Mutations in a minibinder directed at an RNA 2',3'-cyclic phosphodiesterase

The target is RNA 2',3'-cyclic phosphodiesterase from Pseudomonadota.

Target sequence: MKCFIGLPAAPSVINKLVDAQDRALSFDAGARPVPKENFHLTLAFIGEIEPDKARLIAQLLPLTTDFNGKSWLIDNSGLFIRPQVAWVGGSASPEIEHLARESREILDRLHISYDKGRFKPHITILRKSHLAEPVIQHPFEWPILRPRIFESRLNSDGRREYVPL

Starting binder sequence: MTDEEKRRRIARLRRRLARLDPGLTVIEARDERGRLYGIMRFGNGFLDLSRPQGAPDADEDPLTMPEEEVARHARRFLARHARARRRRAA

This is the structural model for those sequences.
């Protein structure tokens, strides 16, 4: 099963993310919007793993630090040019970096391979994007929820869904 | 490559990008291992050539590719930016 560890979007930020996405599309009409139910922040990308290992990760993630009441200020936007991913984000967050480290430590302890690429915290809003304008007009707080392990799969409609385990 | 060598390359890229458009620059960033890399910026937005985790593309940044390739990406961005502005004005 294809998995990643990530932070879900709190209900309070969904409309703010949709507003940023709509503004981005006004500059980039050919891009593909991320469905609002799919907004997330990836802490560690795993890829294909055995279901038993995914369940072990799910059992250990509640032991990560609880940053309840903390948030990440979303005040900028950008484009990962090669993957064509438009995103929103902010300055470095010690809390999110800490959760990413704890996520990697769990994976290392379980001897689970994961993507060693650069950790660049962001929330993807468009795919197939050529976004060329900044889209955050009014910064907002992203509540730091507890990490979850998600299965990435296609649903019966052929659309990507992220299912928490 | 040392941080000093990387900063010298960033300074060269800044000058070259500024000749294309004064709103283009490179900012310094550090990854989770403390390694210095560069991010292209235009205004308050970022133009990141590197690969985030989970993306299938190569892990590249402006410091690891030929400066002419960086300039080519910058020119393509500026052309799209000009077109987007024209559509907004119409």
């Amino acid at each position: 099963m294809k998995c990643f560890i990530g932070l879900p979007a709190a209900p309070s930020v969904i409309n703010k993310l949709v507003d940023a996405q709509d503004r981005a599309l006004s500059f980039d009409a050919g891009a593909r919007p991320v469905p609002k139910e799919n907004f997330h922040l990836t802490l560690a990308f795993i890829g294909e793993i055995e279901p038993d290992k995914a369940r072990l990760i799910a059992q250990l993630l509640p032991l990560t630090t609880d940053f309840n009441g903390k948030s990440w200020l979303i005040d900028n936007s950008g484009l990962f040019i090669r993957p064509q991913v438009a995103w929103v984000g902010g300055s470095a967050s010690p809390e999110i970096e800490h959760l990413a480290r704890e996520s990697r430590e769990i994976l290392d302890r379980l001897h689970i391979s994961y993507d060693k690429g650069r950790f660049k915290p962001h929330i993807t809003i468009l795919r197939k994007s050529h976004l060329a304008e900044p889209v955050i007009q009014h910064p907002f707080e992203w509540p730091i929820l507890r990490p979850r392990i998600f299965e990435s799969r296609l649903n019966s409609d052929g659309r990507r869904e992220y299912v928490p385990l | 490559m040392t941080d000093e060598e990387k900063r010298r390359r960033i300074a060269r890229l800044r000058r070259r990008l500024a000749r294309l458009d004064p709103g283009l620059t490179v900012i310094e960033a550090r990854d989770e291992r403390g390694r210095l890399y560069g991010i292209m910026r235009f205004g308050n937005g970022f133009l990141d050539l590197s690969r985030p985790q989970g993306a299938p593309d190569a892990d590249e940044d402006p410091l690891t590719m030929p400066e002419e390739e960086v300039a080519r990406h910058a020119r393509r961005f500026l052309a799209r930016h000009a077109r987007a502005r024209r559509r907004r004005a119409a």

Every structure and every change in binding described here is a prediction, made by computationally assessing modelled interfaces, and none has been measured.

(1) D31→V ranks lower than the starting binder, which remains the working design. D31, on the binder's first strand, lies against target R118 and forms a salt bridge with it. Valine cannot pair with that positive charge, which may account for the decline, although the mutant cannot be placed on the target with confidence.

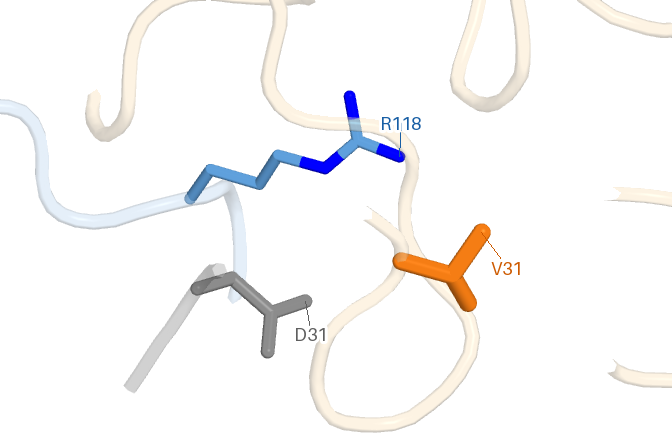
D31→V overlaid on the earlier pose beside target R118, with the old side chain in gray, the new one in orange and target residues in blue. Dashes in these pictures mark polar contacts in a single prediction; some don't hold up in repeat predictions, and the text doesn't count them.

(2) With H81→I + R88→G, computed binding goes down, and the pair is discarded. Both positions belong to the binder's second helix. H81 hydrogen-bonds to target E133 and the backbone of A132, while R88 rests on target F27 and forms a salt bridge with E133. The replacements leave that glutamate without these polar partners, and glycine may also loosen the helix. No reliable pose emerges, and the two effects cannot be separated.

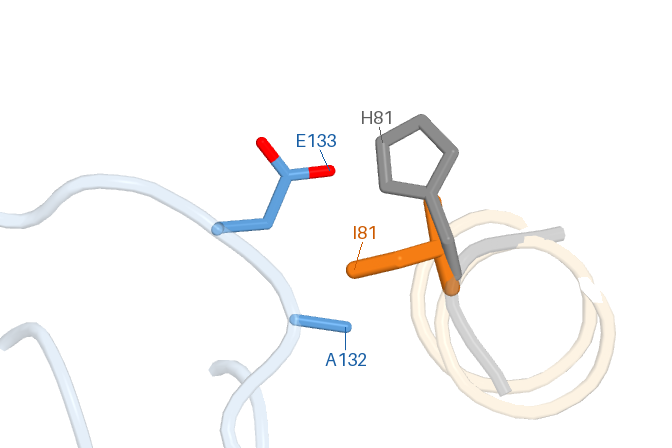
H81→I superimposed on the earlier pose, with target A132 and E133.

(3) Y37→K + E60→N is predicted to diminish binding and is not retained. Y37, on the binder's second strand, packs against target R118 and K120, and loop residue E60 pairs with target R82. The mutations add a positive charge and remove a negative one beside a basic surface. Less favorable electrostatics is a plausible cause, but the mutant's placement is uncertain.

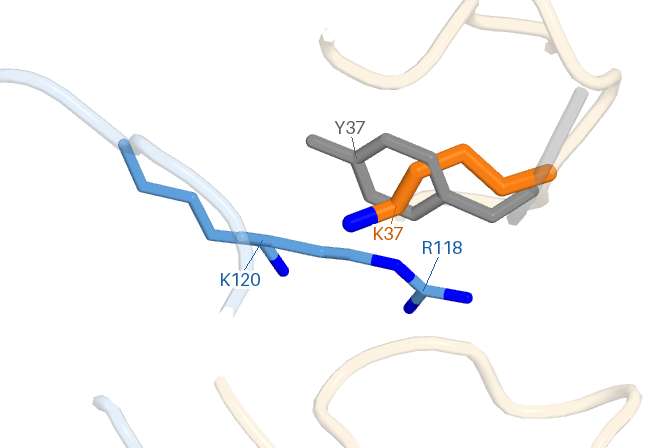
Y37→K laid onto the earlier pose, near target R118 and K120.

(4) The modelled interface deteriorates with F46→N, so the starting binder stays. F46 sits on the binder's third strand, where its backbone hydrogen-bonds to that of target S77 and L79 and its ring packs against N76 and W87. Asparagine could in principle make the same backbone bonds, yet it yields no dependable pose. The strand pairing probably needs support from a broad aromatic side chain.

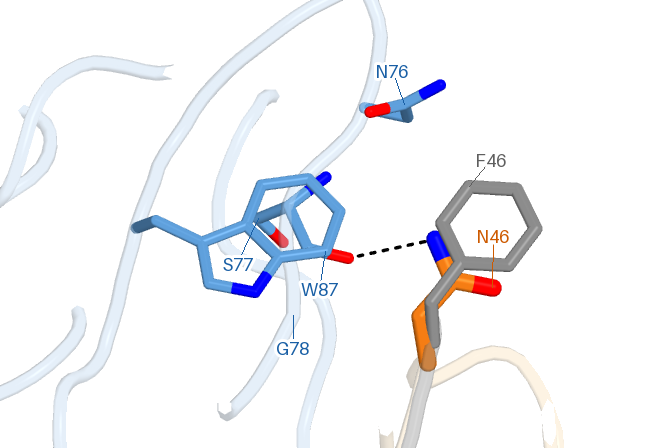
F46→N with target N76, S77, G78 and W87.

(5) E32→M ranks far higher and becomes the working design. In this binder loop, glutamate hydrogen-bonds to the backbone of target F119. Methionine instead packs against F119 and against E97, A100 and R101 on a target helix. Its flexible, nonpolar chain seems well suited to lying among a ring, a methyl group and the carbon stems of charged residues. Another binder loop also shifts: L49 and A58 gain backbone hydrogen bonds to target R82, A55 leaves target P83, and Q53 trades its bonds to the backbone of target F45 and G117 for one to L43.

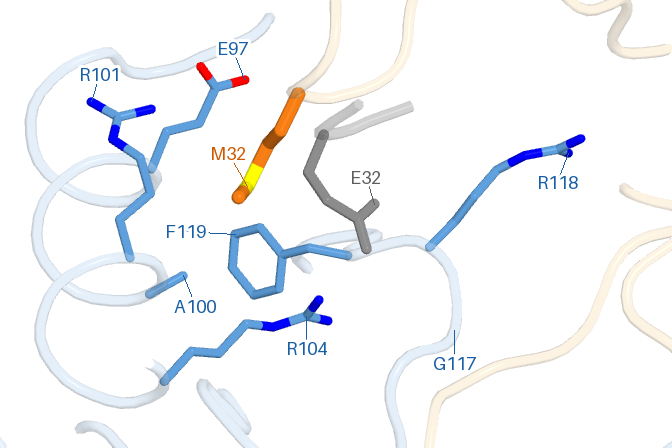
E32→M among target E97, A100, R101, R104 and F119.

(6) Computed binding goes up with F46→Y + E60→V, and both mutations are carried forward. Binder Y46 preserves the strand pairing and the packing on target N76 and W87, consistent with a preference for an aromatic ring. Binder position 60 only grazes target R82 and R118, both before and after the change, and D59 stops packing on R118. These contacts do not explain the gain, and neither mutation can be credited alone.

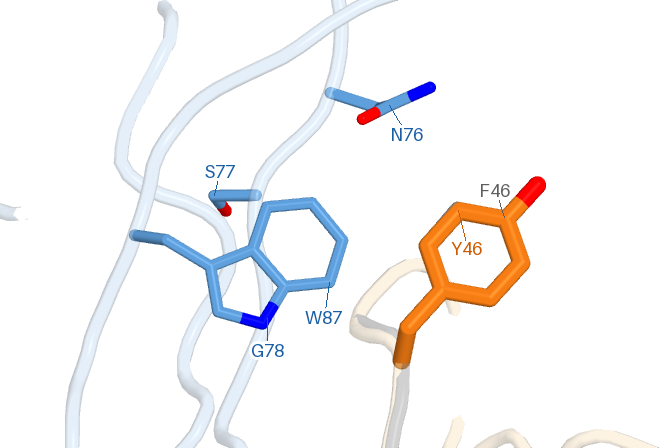
F46→Y with target N76, S77, G78 and W87.

(7) Q53→D ranks much worse than the working design and is rejected. Binder loop residue Q53 hydrogen-bonds to the backbone of target L43 and lies against D115. Aspartate is shorter, lacks the amide's hydrogen-bond donor and would bring negative charge toward D115. Any of these could matter, but there is no trustworthy pose in which to check.

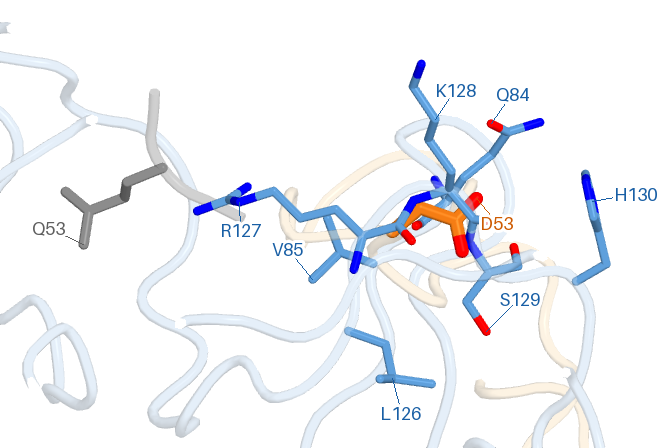
Q53→D overlaid on the earlier pose, with target Q84, V85 and L126 through H130.

(8) The reversion M32→E is predicted to diminish binding, so methionine stays. Binder E32 recovers its hydrogen bond to the backbone of target F119 and still touches that residue, but the packing on E97, A100 and R101 disappears. Binder Q53 also returns to its original backbone partners. This second comparison supports the inference that nonpolar packing is worth more here than the hydrogen bond.

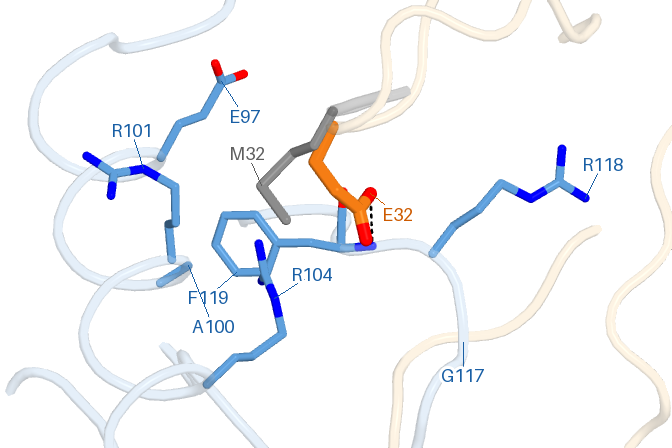
M32→E among target E97, A100, R101, R104 and F119.

(9) With R51→Q, the modelled interface deteriorates sharply, and the mutation is dropped. Binder loop residue R51 forms a salt bridge with target D115, whereas neutral glutamine finds no lasting contact. Its neighbors suffer too: L49 loses its backbone bond to target R82, and Q53 loses its hold on target L43 and D115. The arginine therefore appears to help position the surrounding loop.

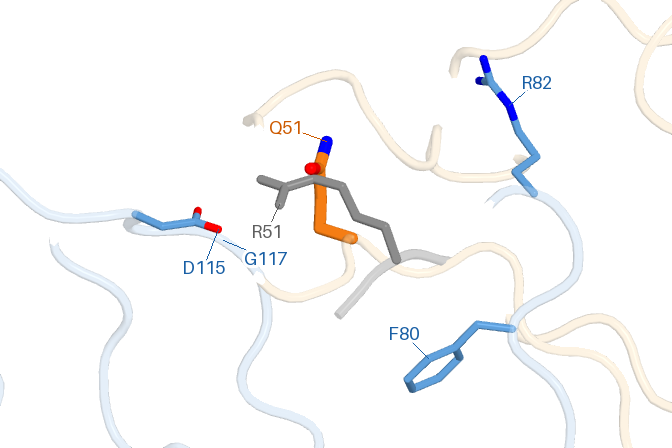
R51→Q with target F80, R82, D115 and G117.

(10) V60→Y + H81→G ranks far lower, leaving the working design unchanged. Binder Y60 now packs on target R82, and binder F42 gains contact with target A132, as L47 and F77 do with target L79. However, G81 cannot keep the histidine's hydrogen bond to target E133, and binder R88 loses its salt bridge to the same residue. Binder L49 and Q53 also lose hydrogen bonds. The added packing seemingly fails to offset these polar losses, though the responsible mutation is not isolated.

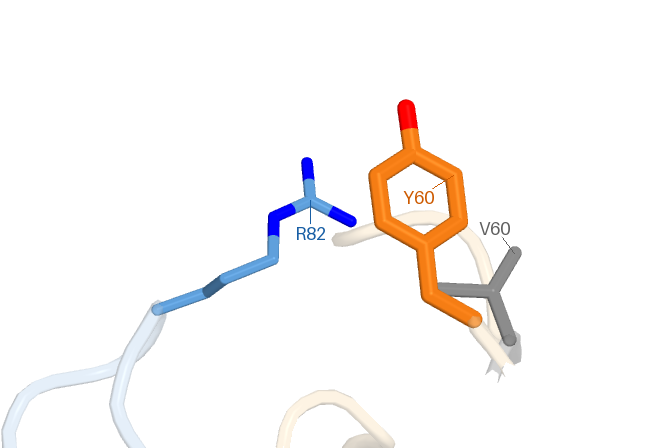
V60→Y beside target R82.

(11) Computed binding goes down steeply with Y37→R + S50→T, and neither mutation is kept. Binder Y37 lies against target R118 and K120, and loop residue S50 hydrogen-bonds to K120. Arginine, like the earlier lysine, may be repelled by these basic residues, while threonine retains a hydroxyl but could crowd the loop with its methyl group. Without a reliable pose, both explanations are tentative.

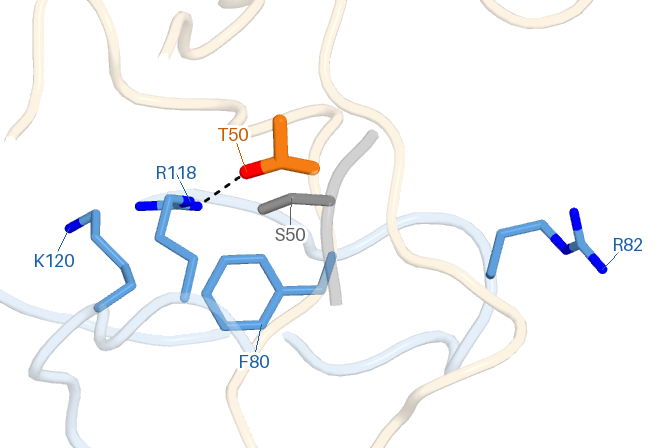
S50→T with target F80, R82, R118 and K120.

(12) D57→K ranks worse and is set aside. Both side chains at this binder loop position pack on target R82, and binder Q53 even gains a hydrogen bond to the backbone of target F45. No lost contact accounts for the decline, but replacing a negative charge with a positive one next to an arginine is a likely cause.

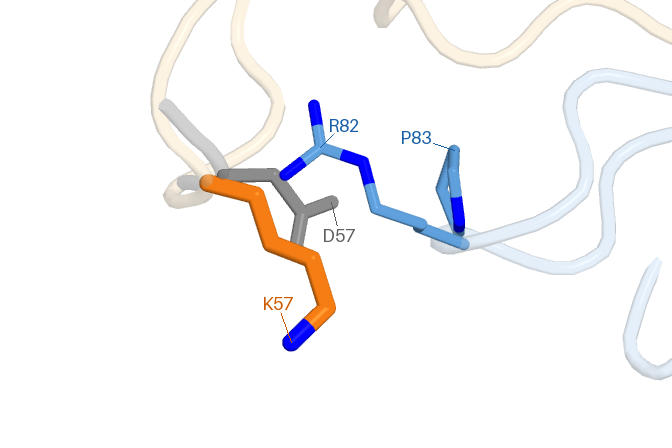
D57→K beside target R82 and P83.

(13) L47→M + D59→R is predicted to diminish binding greatly, so the working design stands. L47, on the binder's third strand, packs on target I81, and loop residue D59 hydrogen-bonds to the backbone of target R118. Methionine remains hydrophobic, whereas arginine reverses the charge near a basic residue. The reversal is the stronger suspect on chemical grounds, but it is not tested alone and the mutant's pose is unresolved.

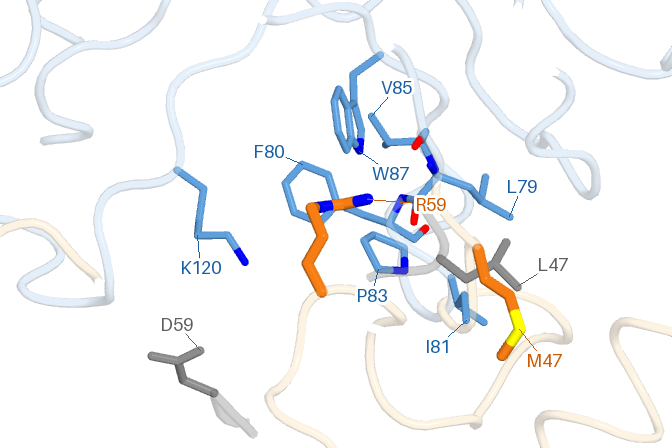
L47→M + D59→R superimposed on the earlier pose, with target L79, F80, I81, W87 and K120.

(14) Q53→R + D61→Q ranks far worse and is not adopted. In the working design, binder Q53 contacts target L43 and D115, and loop residue D61 forms a salt bridge with target R118. Glutamine at 61 cannot maintain that charge pair, and arginine at 53 may be too bulky despite the nearby aspartate. The model gives no clear placement, so the cost of each remains unknown.

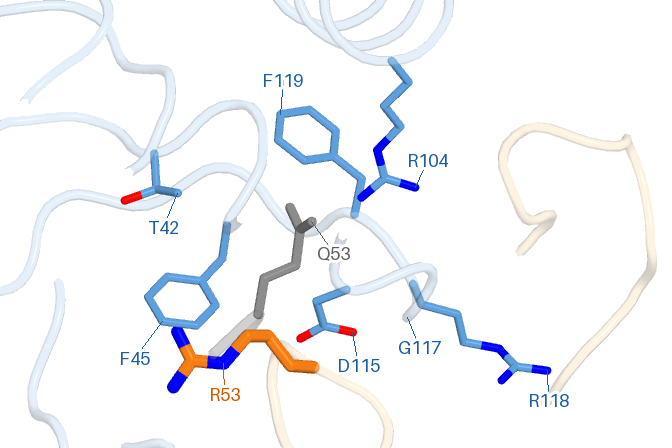
Q53→R with target T42, F45, D115, G117 and R118.

(15) The modelled interface improves with G45→V + D48→N, and both mutations, on the binder's third strand, enter the working design. G45 scarcely reaches the target, whereas V45 packs on target G78, A132, E133 and P134. N48 keeps the backbone pairing with target L79 and I81 and the contact with F80. It gives up the salt bridge to K120 but packs on L79 and W87 and hydrogen-bonds to W87. Elsewhere, binder D57 gains a salt bridge to target R82, Q53 packs on target F45, and the backbone of A58 bonds to target K120. Binder Y37 loses its packing on K120, S50 its hydrogen bond to K120, and L49 its packing on I81. Closer packing along the strand may explain the gain, which belongs to the pair.

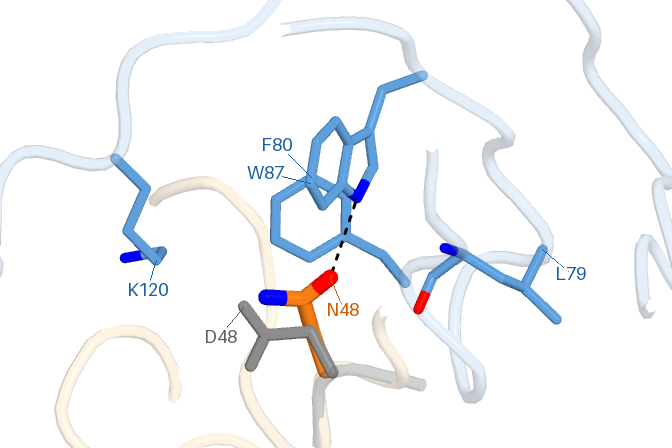
D48→N with target L79, F80, W87 and K120.

The best design overall carries E32→M + G45→V + F46→Y + D48→N + E60→V. It ranks far higher than the starting binder, and its interface is predicted with confidence.

Final binder sequence: MTDEEKRRRIARLRRRLARLDPGLTVIEARDMRGRLYGIMRFGNVYLNLSRPQGAPDADVDPLTMPEEEVARHARRFLARHARARRRRAA

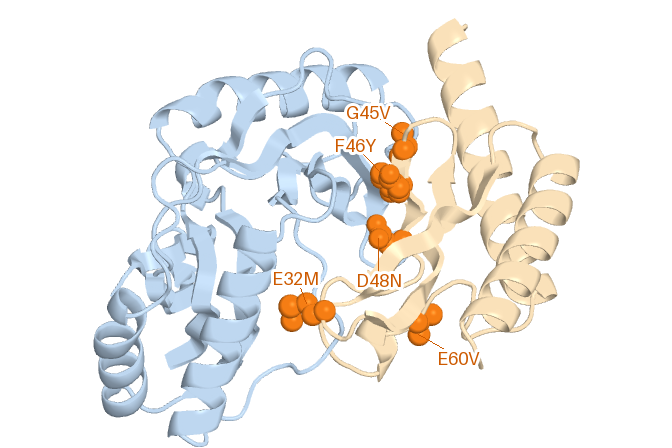
The final complex, with the target in pale blue, the binder in pale orange and the side chains that differ from the start as orange spheres.

The predictions favor a binder strand that pairs with the backbone of target S77, L79 and I81, with an aromatic side chain at binder position 46 against target N76 and W87. Valine at 45 and asparagine at 48 are favored together on either side of it. The clearest single gain comes from a flexible, nonpolar methionine at binder position 32, lying between target F119 and the helix bearing E97, A100, R101 and R104.

Around target R82, R118 and K120, the predictions favor keeping the binder's aspartates at 31, 57, 59 and 61 and its tyrosine at 37, although only 31 and 57 are tested singly. They also favor retaining binder R51 and Q53, even though R51 no longer pairs with target D115 in the final model. On the evidence of paired mutations, binder H81 and R88 are best kept near target A132, E133 and F27. The changes to avoid are added positive charge facing the basic patch, a small polar residue at binder position 46, glutamate at 32, aspartate at 53 and, more tentatively, glycine at the second helix's contact positions.